# Shaping a nanobody against a PaaI family thioesterase

The target, a PaaI family thioesterase from unclassified Alcaligenaceae: MSESSELAGYHFVDRNSNFSDLTGPYYMKKEPGKEVSLGLKLEKKHMNSLGRAHGGILMTLADNALGDAVEALFDEPASLVTVSMNTEFVGAAMEGDWVVSEARILKRQGRLLFVDCVLRVEQRVVLHASAVMARVKSA

The starting nanobody: QVQLQESGGGLVQPGGSLRLSCAASGDISSLRFTGWYRQSPGKQRELVATITKKGVTYHVYSVKGRFTISRENAKNAWYLQMNSLKPEDTGVYYCHAGYGKEPPSWGQGTQVTVSS

The two are predicted to dock like this:
Amino acid sequence: MSESSELAGYHFVDRNSNFSDLTGPYYMKKEPGKEVSLGLKLEKKHMNSLGRAHGGILMTLADNALGDAVEALFDEPASLVTVSMNTEFVGAAMEGDWVVSEARILKRQGRLLFVDCVLRVEQRVVLHASAVMARVKSA
Amino acid sequence: QVQLQESGGGLVQPGGSLRLSCAASGDISSLRFTGWYRQSPGKQRELVATITKKGVTYHVYSVKGRFTISRENAKNAWYLQMNSLKPEDTGVYYCHAGYGKEPPSWGQGTQVTVSS
């Protein structure tokens, strides 16, 4: 197994959760005029019994990426919950792959946000997810 | 604005050890993460190790068991102990730190050269 360079423009982020500590490390890229992109380099701990990325890690990355994109809509801290998420596992991802997100906001209606994303390894789509998220009052 | 300064780099033979230090200009107790990146010639910077405010550590696989990150909030500093150094560890080492999802602060870098 060889180490590869970090993707250009991505930097480590602490997501402030025990689950993210276990599943990470996560990386983030934010360019002016573009949605936040979240990245994860797949390690042995992310593999299923067949030696491919566990579907759960890809779903975790997608959920985090969608949340990040929605959070960027607000000038102030926002508490978000995922109401529903549907996923299609389009392709395989392997140990050593960089998986990155491309999210978009489809519609904002009141406290509801309709969003989707793709996860890519280079040019290949490996997952598509669509979700409804809700803004809730902050504590 | 936390200012960061690395020290402890140098030239060392394969199998040797170095200890890098990152000194911060102010209190680091609220930084959610502190850590080290490196940049080898012709490559992008890569994460080497992190330690969070809660004490959770991560080391990239290639240095696991050889490098150890630590953090001393009272001294506004964190460290990278590098043992069993190999030529492929050669590069510029940067300390970095941040408060969460915001882009991290970076040091200016210290050269580590491992060669016979």

The site consists mostly of target loops, including the stretch from Tyr10 to Ser17, along with Pro25 and Glu43. Helices contribute Asp21, Asp68 and Glu71, and strands contribute Tyr27 and Met28. Both chains are numbered sequentially, without an antibody numbering scheme.

Every complex here is a computer model, and every binding outcome is a prediction, not a measurement. Each step mutates the nanobody and is compared with the current lead, the best design so far.

## Step 1: proline 103 to glutamine

Pro103 in CDR3 rests against target His11, so what happens with a flexible, polar replacement?

Computed binding goes down, and no reliable pose emerges. Proline's rigidity may help shape the loop. The starting design remains the current lead.

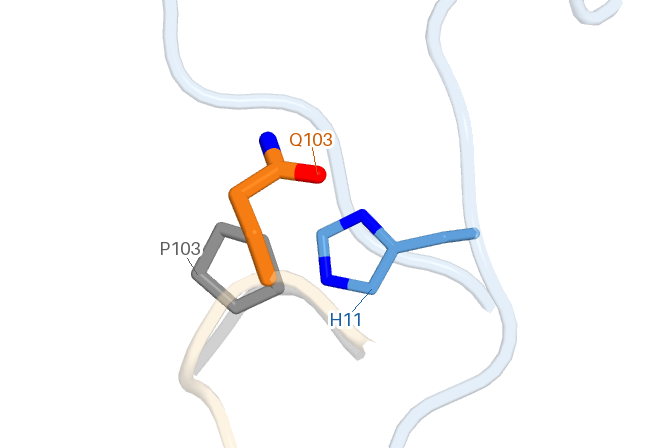
Proline 103 to glutamine near target His11, with the old side chain gray, the new one orange and target residues blue. Each close-up shows one of several predicted models, with close polar atoms joined by dashes; the description keeps to bonds found in a majority of the models.

## Step 2: lysine 54 to arginine

Lys54 in CDR2 forms a salt bridge with target Asp21 and a hydrogen bond with Asn18. How does another positive side chain compare?

Computed binding goes up, and the mutation is kept. Arg54 bridges both target Asp14 and Asp21, and trades Asn18 for a hydrogen bond and packing with Asn16. Its broad guanidinium group probably spans partners that lysine's single amine cannot. Nanobody Gly100 also gains a backbone hydrogen bond with Asp14.

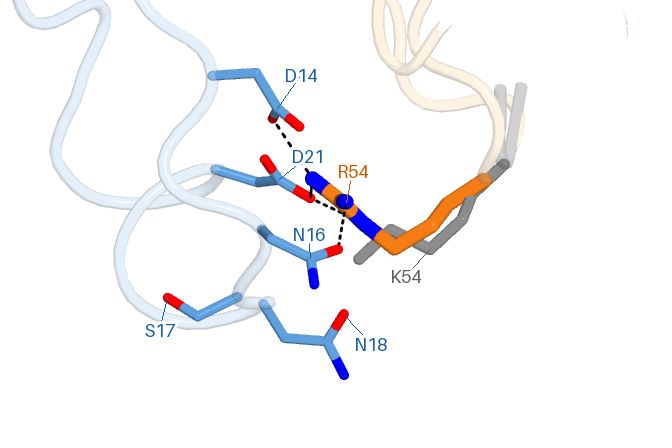
Lysine 54 to arginine among target Asp14, Asn16, Asn18 and Asp21.

## Step 3: arginine 54 to isoleucine, proline 103 to threonine, proline 104 to threonine

Arg54 holds target Asp14 and Asp21, while both CDR3 prolines touch His11. What do branched, neutral residues do here?

Computed binding falls sharply, with no dependable pose, so the current lead stays. Lost charge and a looser loop could both contribute.

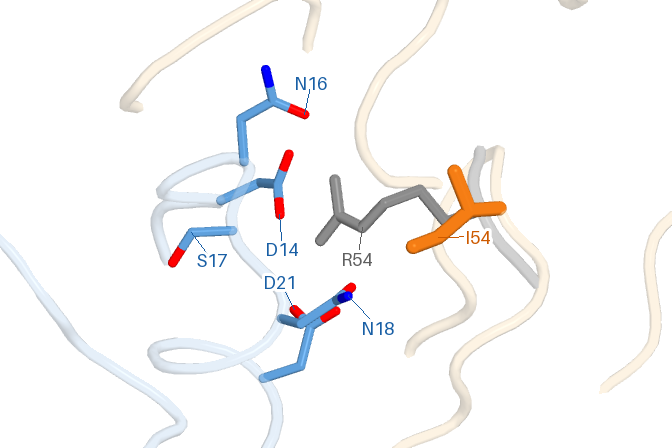
Arginine 54 to isoleucine, overlaid on the earlier pose near target Asp14, Asn16 and Asp21.

## Step 4: arginine 32 to leucine, lysine 101 to tryptophan, proline 104 to alanine

Arg32 in CDR1 pairs with target Asp14, Lys101 in CDR3 pairs with Asp68 and Glu71, and Pro104 meets His11. How do hydrophobic replacements fare?

The variant is far inferior by the score and is dropped. Its placement is uncertain, but neither leucine nor tryptophan can form the former salt bridges.

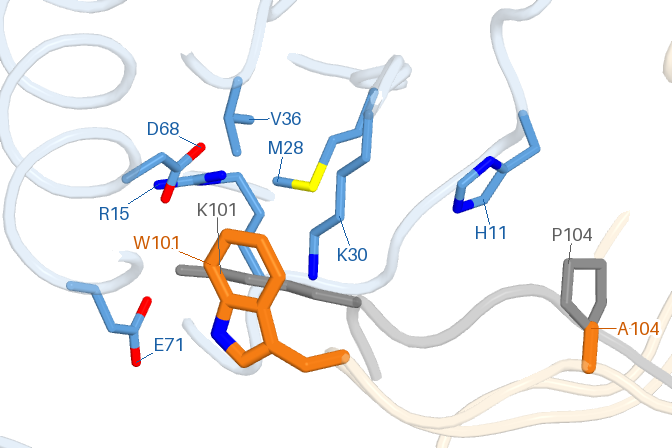
Lysine 101 to tryptophan and proline 104 to alanine, overlaid on the earlier pose near target His11, Asp68 and Glu71.

## Step 5: phenylalanine 33 to leucine, tyrosine 58 to histidine, lysine 101 to threonine

Phe33 in CDR1 lies against target Phe12 and Asp14, Tyr58 in CDR2 touches Pro25 and hydrogen-bonds to Glu43, and Lys101 reaches Asp68 and Glu71. What follows when all three shrink?

Computed binding drops steeply, leaving no credible pose and the current lead unchanged. Shorter side chains may fail to reach these partners.

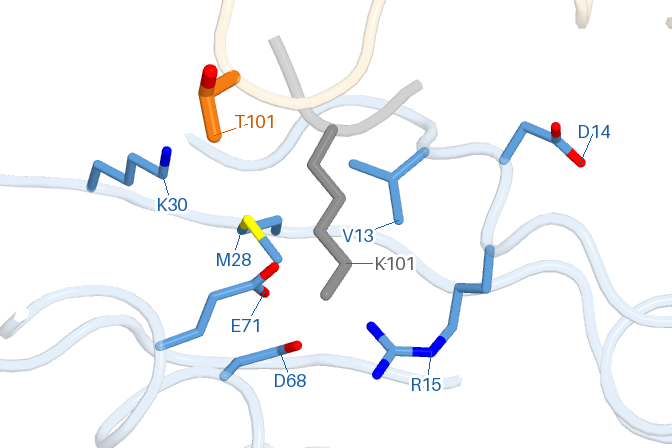
Lysine 101 to threonine, overlaid on the earlier pose near target Met28, Asp68 and Glu71.

## Step 6: phenylalanine 33 to arginine, threonine 52 to glutamate, tyrosine 58 to leucine

Phe33 covers target Phe12, Thr52 in CDR2 grazes Asp14, and Tyr58 meets Pro25 and Glu43. What comes of exchanging two rings and adding charges?

By the score, the result is much inferior and is discarded. No pose is trustworthy, though glutamate near the target's aspartates could be repelled.

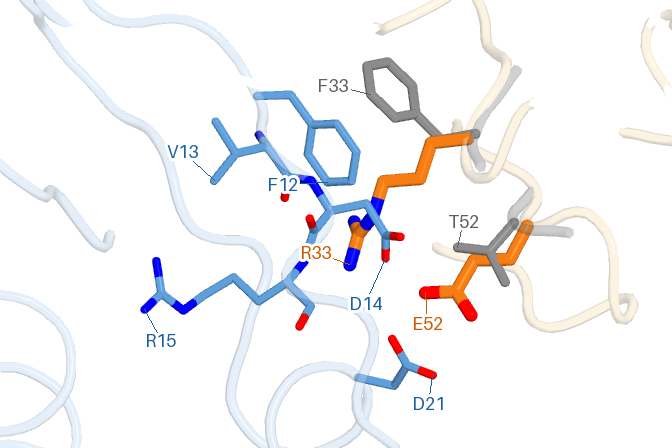
Phenylalanine 33 to arginine and threonine 52 to glutamate, overlaid on the earlier pose near target Phe12, Asp14 and Asp21.

## Step 7: arginine 54 to methionine, tyrosine 58 to isoleucine

Arg54 binds the target's Asp14 and Asp21, and Tyr58 its Glu43. How does a less polar CDR2 behave?

Computed binding goes far down, and the current lead holds. The complex is poorly defined, perhaps because neither replacement can pair with a carboxylate.

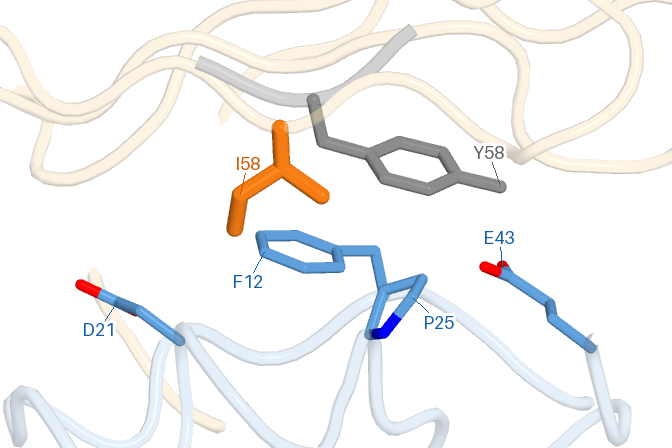
Tyrosine 58 to isoleucine near target Pro25 and Glu43.

## Step 8: tyrosine 58 to phenylalanine

Tyr58 sets its ring against target Pro25 and hydrogen-bonds to Glu43. What does removing only the hydroxyl do?

Computed binding falls a long way, without a convincing pose, and tyrosine stays. This particular design may depend on the Glu43 bond.

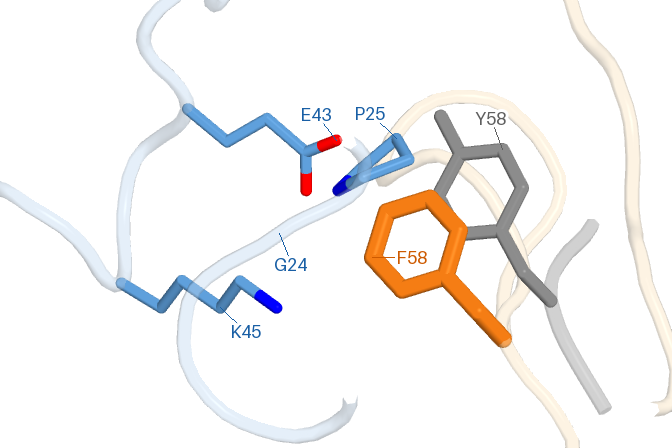
Tyrosine 58 to phenylalanine beside target Pro25 and Glu43.

## Step 9: arginine 32 to methionine, lysine 101 to glutamine

Arg32 forms a salt bridge with target Asp14, as Lys101 does with Asp68 and Glu71. What if both stay long but become neutral?

The variant is inferior by the score and is set aside. It docks differently, with Met32 against target Phe12 and Asp21 and Gln101 just brushing Ser4. The lost charges may have helped orient the nanobody.

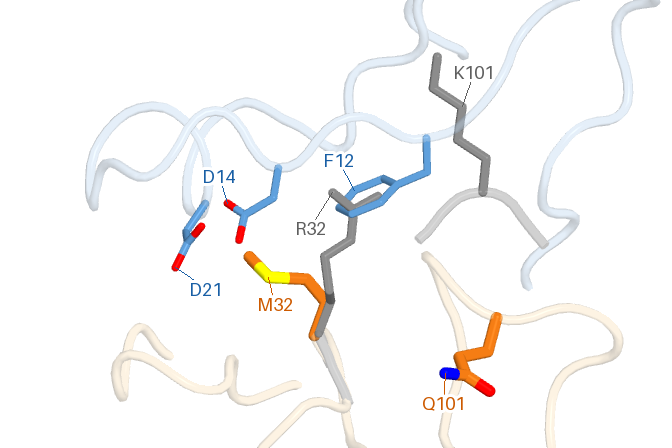
Lysine 101 to glutamine and arginine 32 to methionine, with target Phe12, Asp14 and Asp21 and the earlier binder overlaid on the variant's pose.

## Step 10: arginine 32 to threonine, phenylalanine 33 to tyrosine, glycine 100 to arginine

Arg32 grips target Asp14 and touches Asn16, Phe33 lies on Phe12 and Asp14, and Gly100 in CDR3 bonds to Asp14 through the backbone. How does this reshuffle fare?

Computed binding goes up, and all three mutations join the current lead. Thr32 hydrogen-bonds to Asp14, Tyr33 preserves the ring contacts, and Arg100 keeps the backbone bond while leaning on Asn16. The salt bridge from position 32 is therefore dispensable here, although no single mutation can take the credit.

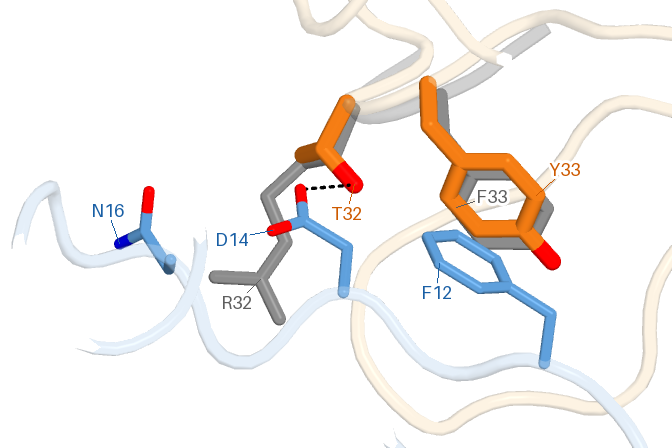
Arginine 32 to threonine and phenylalanine 33 to tyrosine beside target Phe12, Asp14 and Asn16.

## Step 11: lysine 101 to phenylalanine, proline 104 to histidine

Lys101 touches target Val13 and Met28 and pairs with Asp68 and Glu71, while Pro104 meets His11. What do aromatic rings offer?

Computed binding drops heavily, no firm pose appears, and both are rejected. Phenylalanine may suit Met28, but it would leave the acids without their partner.

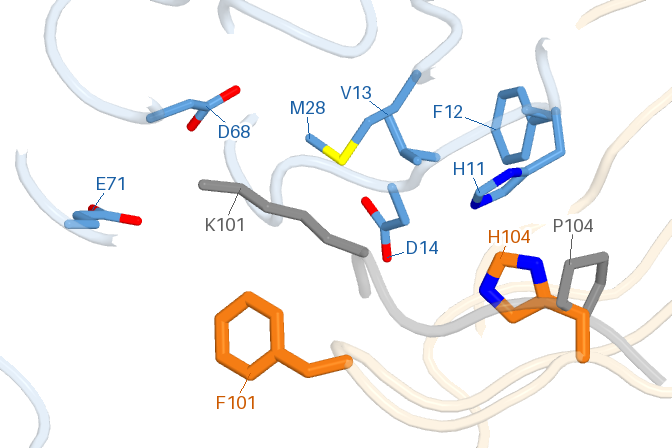
Lysine 101 to phenylalanine and proline 104 to histidine, overlaid on the earlier pose near target His11, Met28, Asp68 and Glu71.

## Step 12: threonine 50 to tyrosine, arginine 54 to serine

Thr50 in CDR2 sits against target Phe12, and Arg54 spans Asp14 and Asp21. What if one grows and the other shrinks?

This pair is far inferior by the score, so the current lead stands. With the pose unresolved, crowding at Phe12 and lost salt bridges are both possible causes.

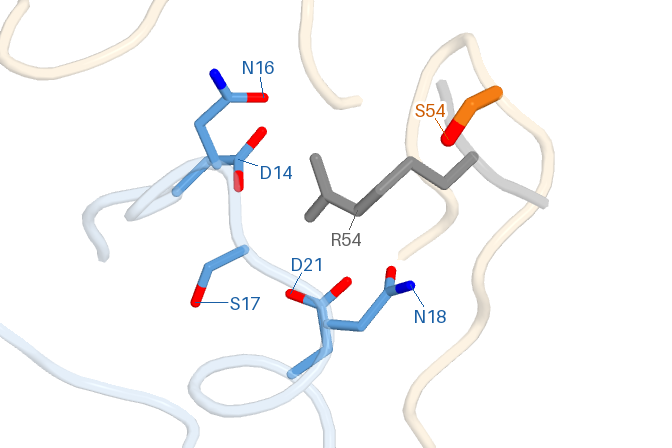
Arginine 54 to serine near target Asp14, Asn16 and Asp21.

## Step 13: threonine 32 to arginine, arginine 54 to asparagine, arginine 100 to lysine

All three nanobody residues contact target Asp14, and both arginines also touch Asn16. What does redistributing their charge do?

Computed binding goes down sharply, and nothing is kept. The docking is uncertain, but restoring Arg32 apparently cannot offset the other mutations.

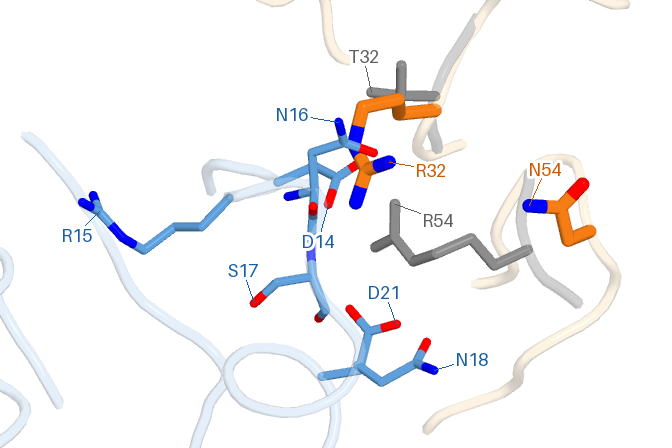
Threonine 32 to arginine and arginine 54 to asparagine, overlaid on the earlier pose near target Asp14, Asn16 and Asp21.

## Step 14: tyrosine 33 to asparagine, arginine 54 to serine, glutamate 102 to threonine

Tyr33 covers target Phe12 and Asp14, Arg54 pairs with Asp14 and Asp21, and Glu102 in CDR3 skims His11. How do small polar residues compare?

They prove far inferior by the score, give no settled pose and are dropped. Losing Arg54 is a plausible cause, as every variant lacking it since its introduction has done poorly, though always alongside other mutations.

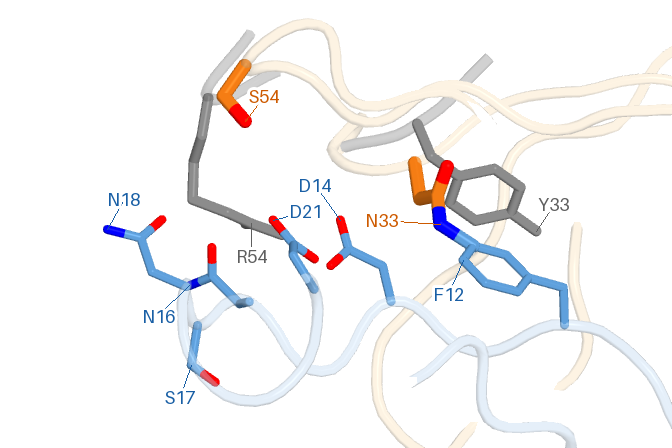
Arginine 54 to serine and tyrosine 33 to asparagine near target Phe12, Asp14 and Asp21.

## Step 15: tyrosine 33 to phenylalanine, valine 56 to serine, tyrosine 58 to phenylalanine

Tyr33 rests on target Phe12 and Asp14, Val56 in CDR2 on Asp21, and Tyr58 on Pro25 and Glu43. What happens when two hydroxyls leave and another arrives?

Computed binding goes down, and the current lead remains. Phe33 keeps its contacts and Ser56 adds a hydrogen bond to Asp21, while Phe58 retains Pro25 but loses Glu43. An added hydrogen bond does not guarantee a predicted gain.

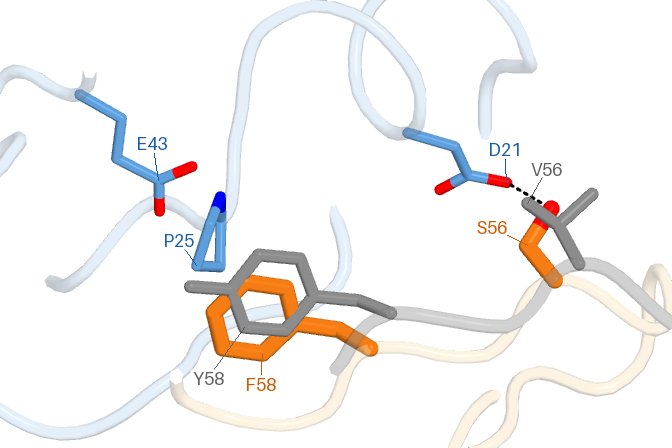
Tyrosine 58 to phenylalanine and valine 56 to serine beside target Asp21, Pro25 and Glu43.

## Step 16: tyrosine 33 to asparagine, glutamate 102 to aspartate, proline 104 to methionine

Tyr33 contacts target Phe12 and Asp14, while Glu102 grazes His11 and Pro104 presses against it. What does reshaping both patches do?

The variant is inferior by the score and is not kept. The pose shifts: Asn33 retains only Phe12, Met104 still meets His11, and Asp102 brushes His11 and Lys30. Nanobody Thr32 loses its Asp14 hydrogen bond and His96 leaves Phe12, although Thr52 moves against both targets. The ring at 33 may help seat this region.

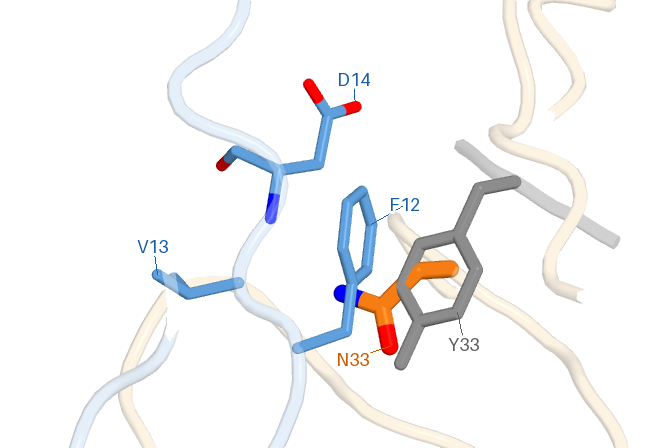
Tyrosine 33 to asparagine near target Phe12, Val13 and Asp14.

## Step 17: tyrosine 58 to phenylalanine

Tyr58 still touches target Pro25 and hydrogen-bonds to Glu43. How does this lone mutation behave in the current lead?

Computed binding is essentially unchanged, and tyrosine is retained. Phe58 gives up Glu43 but nestles against target Phe12, Asp21 and Pro25, which may compensate. Compared with step 8, this suggests that the hydroxyl's value depends on the rest of the nanobody.

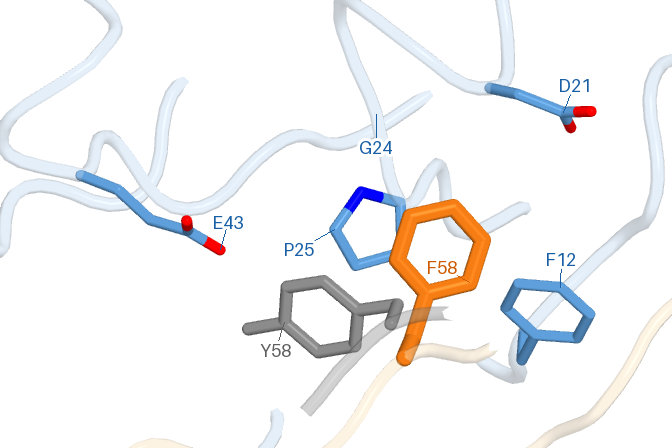
Tyrosine 58 to phenylalanine among target Phe12, Asp21, Pro25 and Glu43.

## Step 18: threonine 52 to leucine, histidine 96 to phenylalanine

Thr52 makes only glancing contact with target Asp21, and His96 in CDR3 lies against Phe12. What do more hydrophobic side chains bring?

The variant is superior by the score and becomes the current lead. Leu52 and Phe96 both press against Phe12, and framework Leu47 gains contact with target Tyr27. Better burial of the Phe12 ring is a likely explanation, though the two contributions cannot be separated.

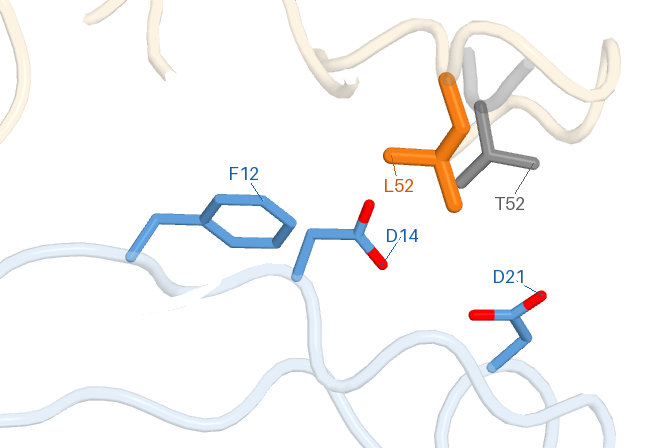
Threonine 52 to leucine near target Phe12, Asp14 and Asp21.

## The resulting design

The best design overall: QVQLQESGGGLVQPGGSLRLSCAASGDISSLTYTGWYRQSPGKQRELVATILKRGVTYHVYSVKGRFTISRENAKNAWYLQMNSLKPEDTGVYYCFAGYRKEPPSWGQGTQVTVSS

It carries Thr32, Tyr33, Leu52, Arg54, Phe96 and Arg100 from steps 2, 10 and 18. Its computed binding is far above that of the start, and its interface is modeled with confidence.

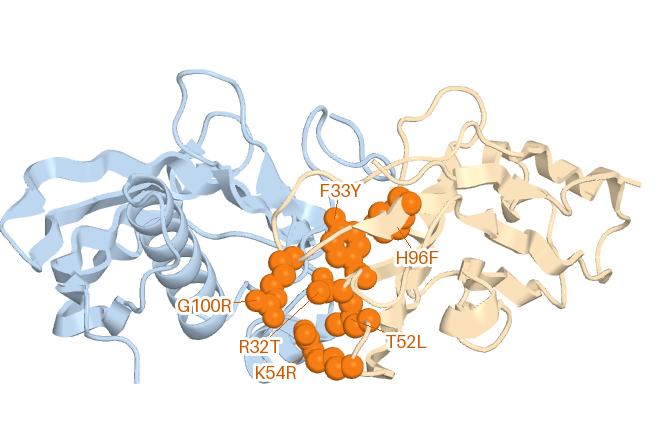
The final complex, with the target pale blue, the nanobody pale orange and side chains that differ from the start shown as orange spheres.

## What this target wants

The predictions favor an aromatic and hydrophobic cradle for target Phe12, built from nanobody Tyr33, Thr50, Leu52 and Phe96, with framework Tyr37 hydrogen-bonding to the Phe12 backbone.

Around it, they favor partners for the target's acids. Arg54 spans Asp14 and Asp21, and Lys101 pairs with Asp68 and Glu71 despite the nearby positive charge of target Arg15. Thr32 and the backbone of Arg100 add hydrogen bonds to Asp14. Position 58 suits a six-membered aromatic ring against target Pro25, with tyrosine the safer choice because it also reaches Glu43.

The predictions disfavor variants that neutralize 54 or 101, remove the ring at 33, or replace the prolines at 103 and 104. Most of those mutations come in combinations, so their individual costs remain uncertain.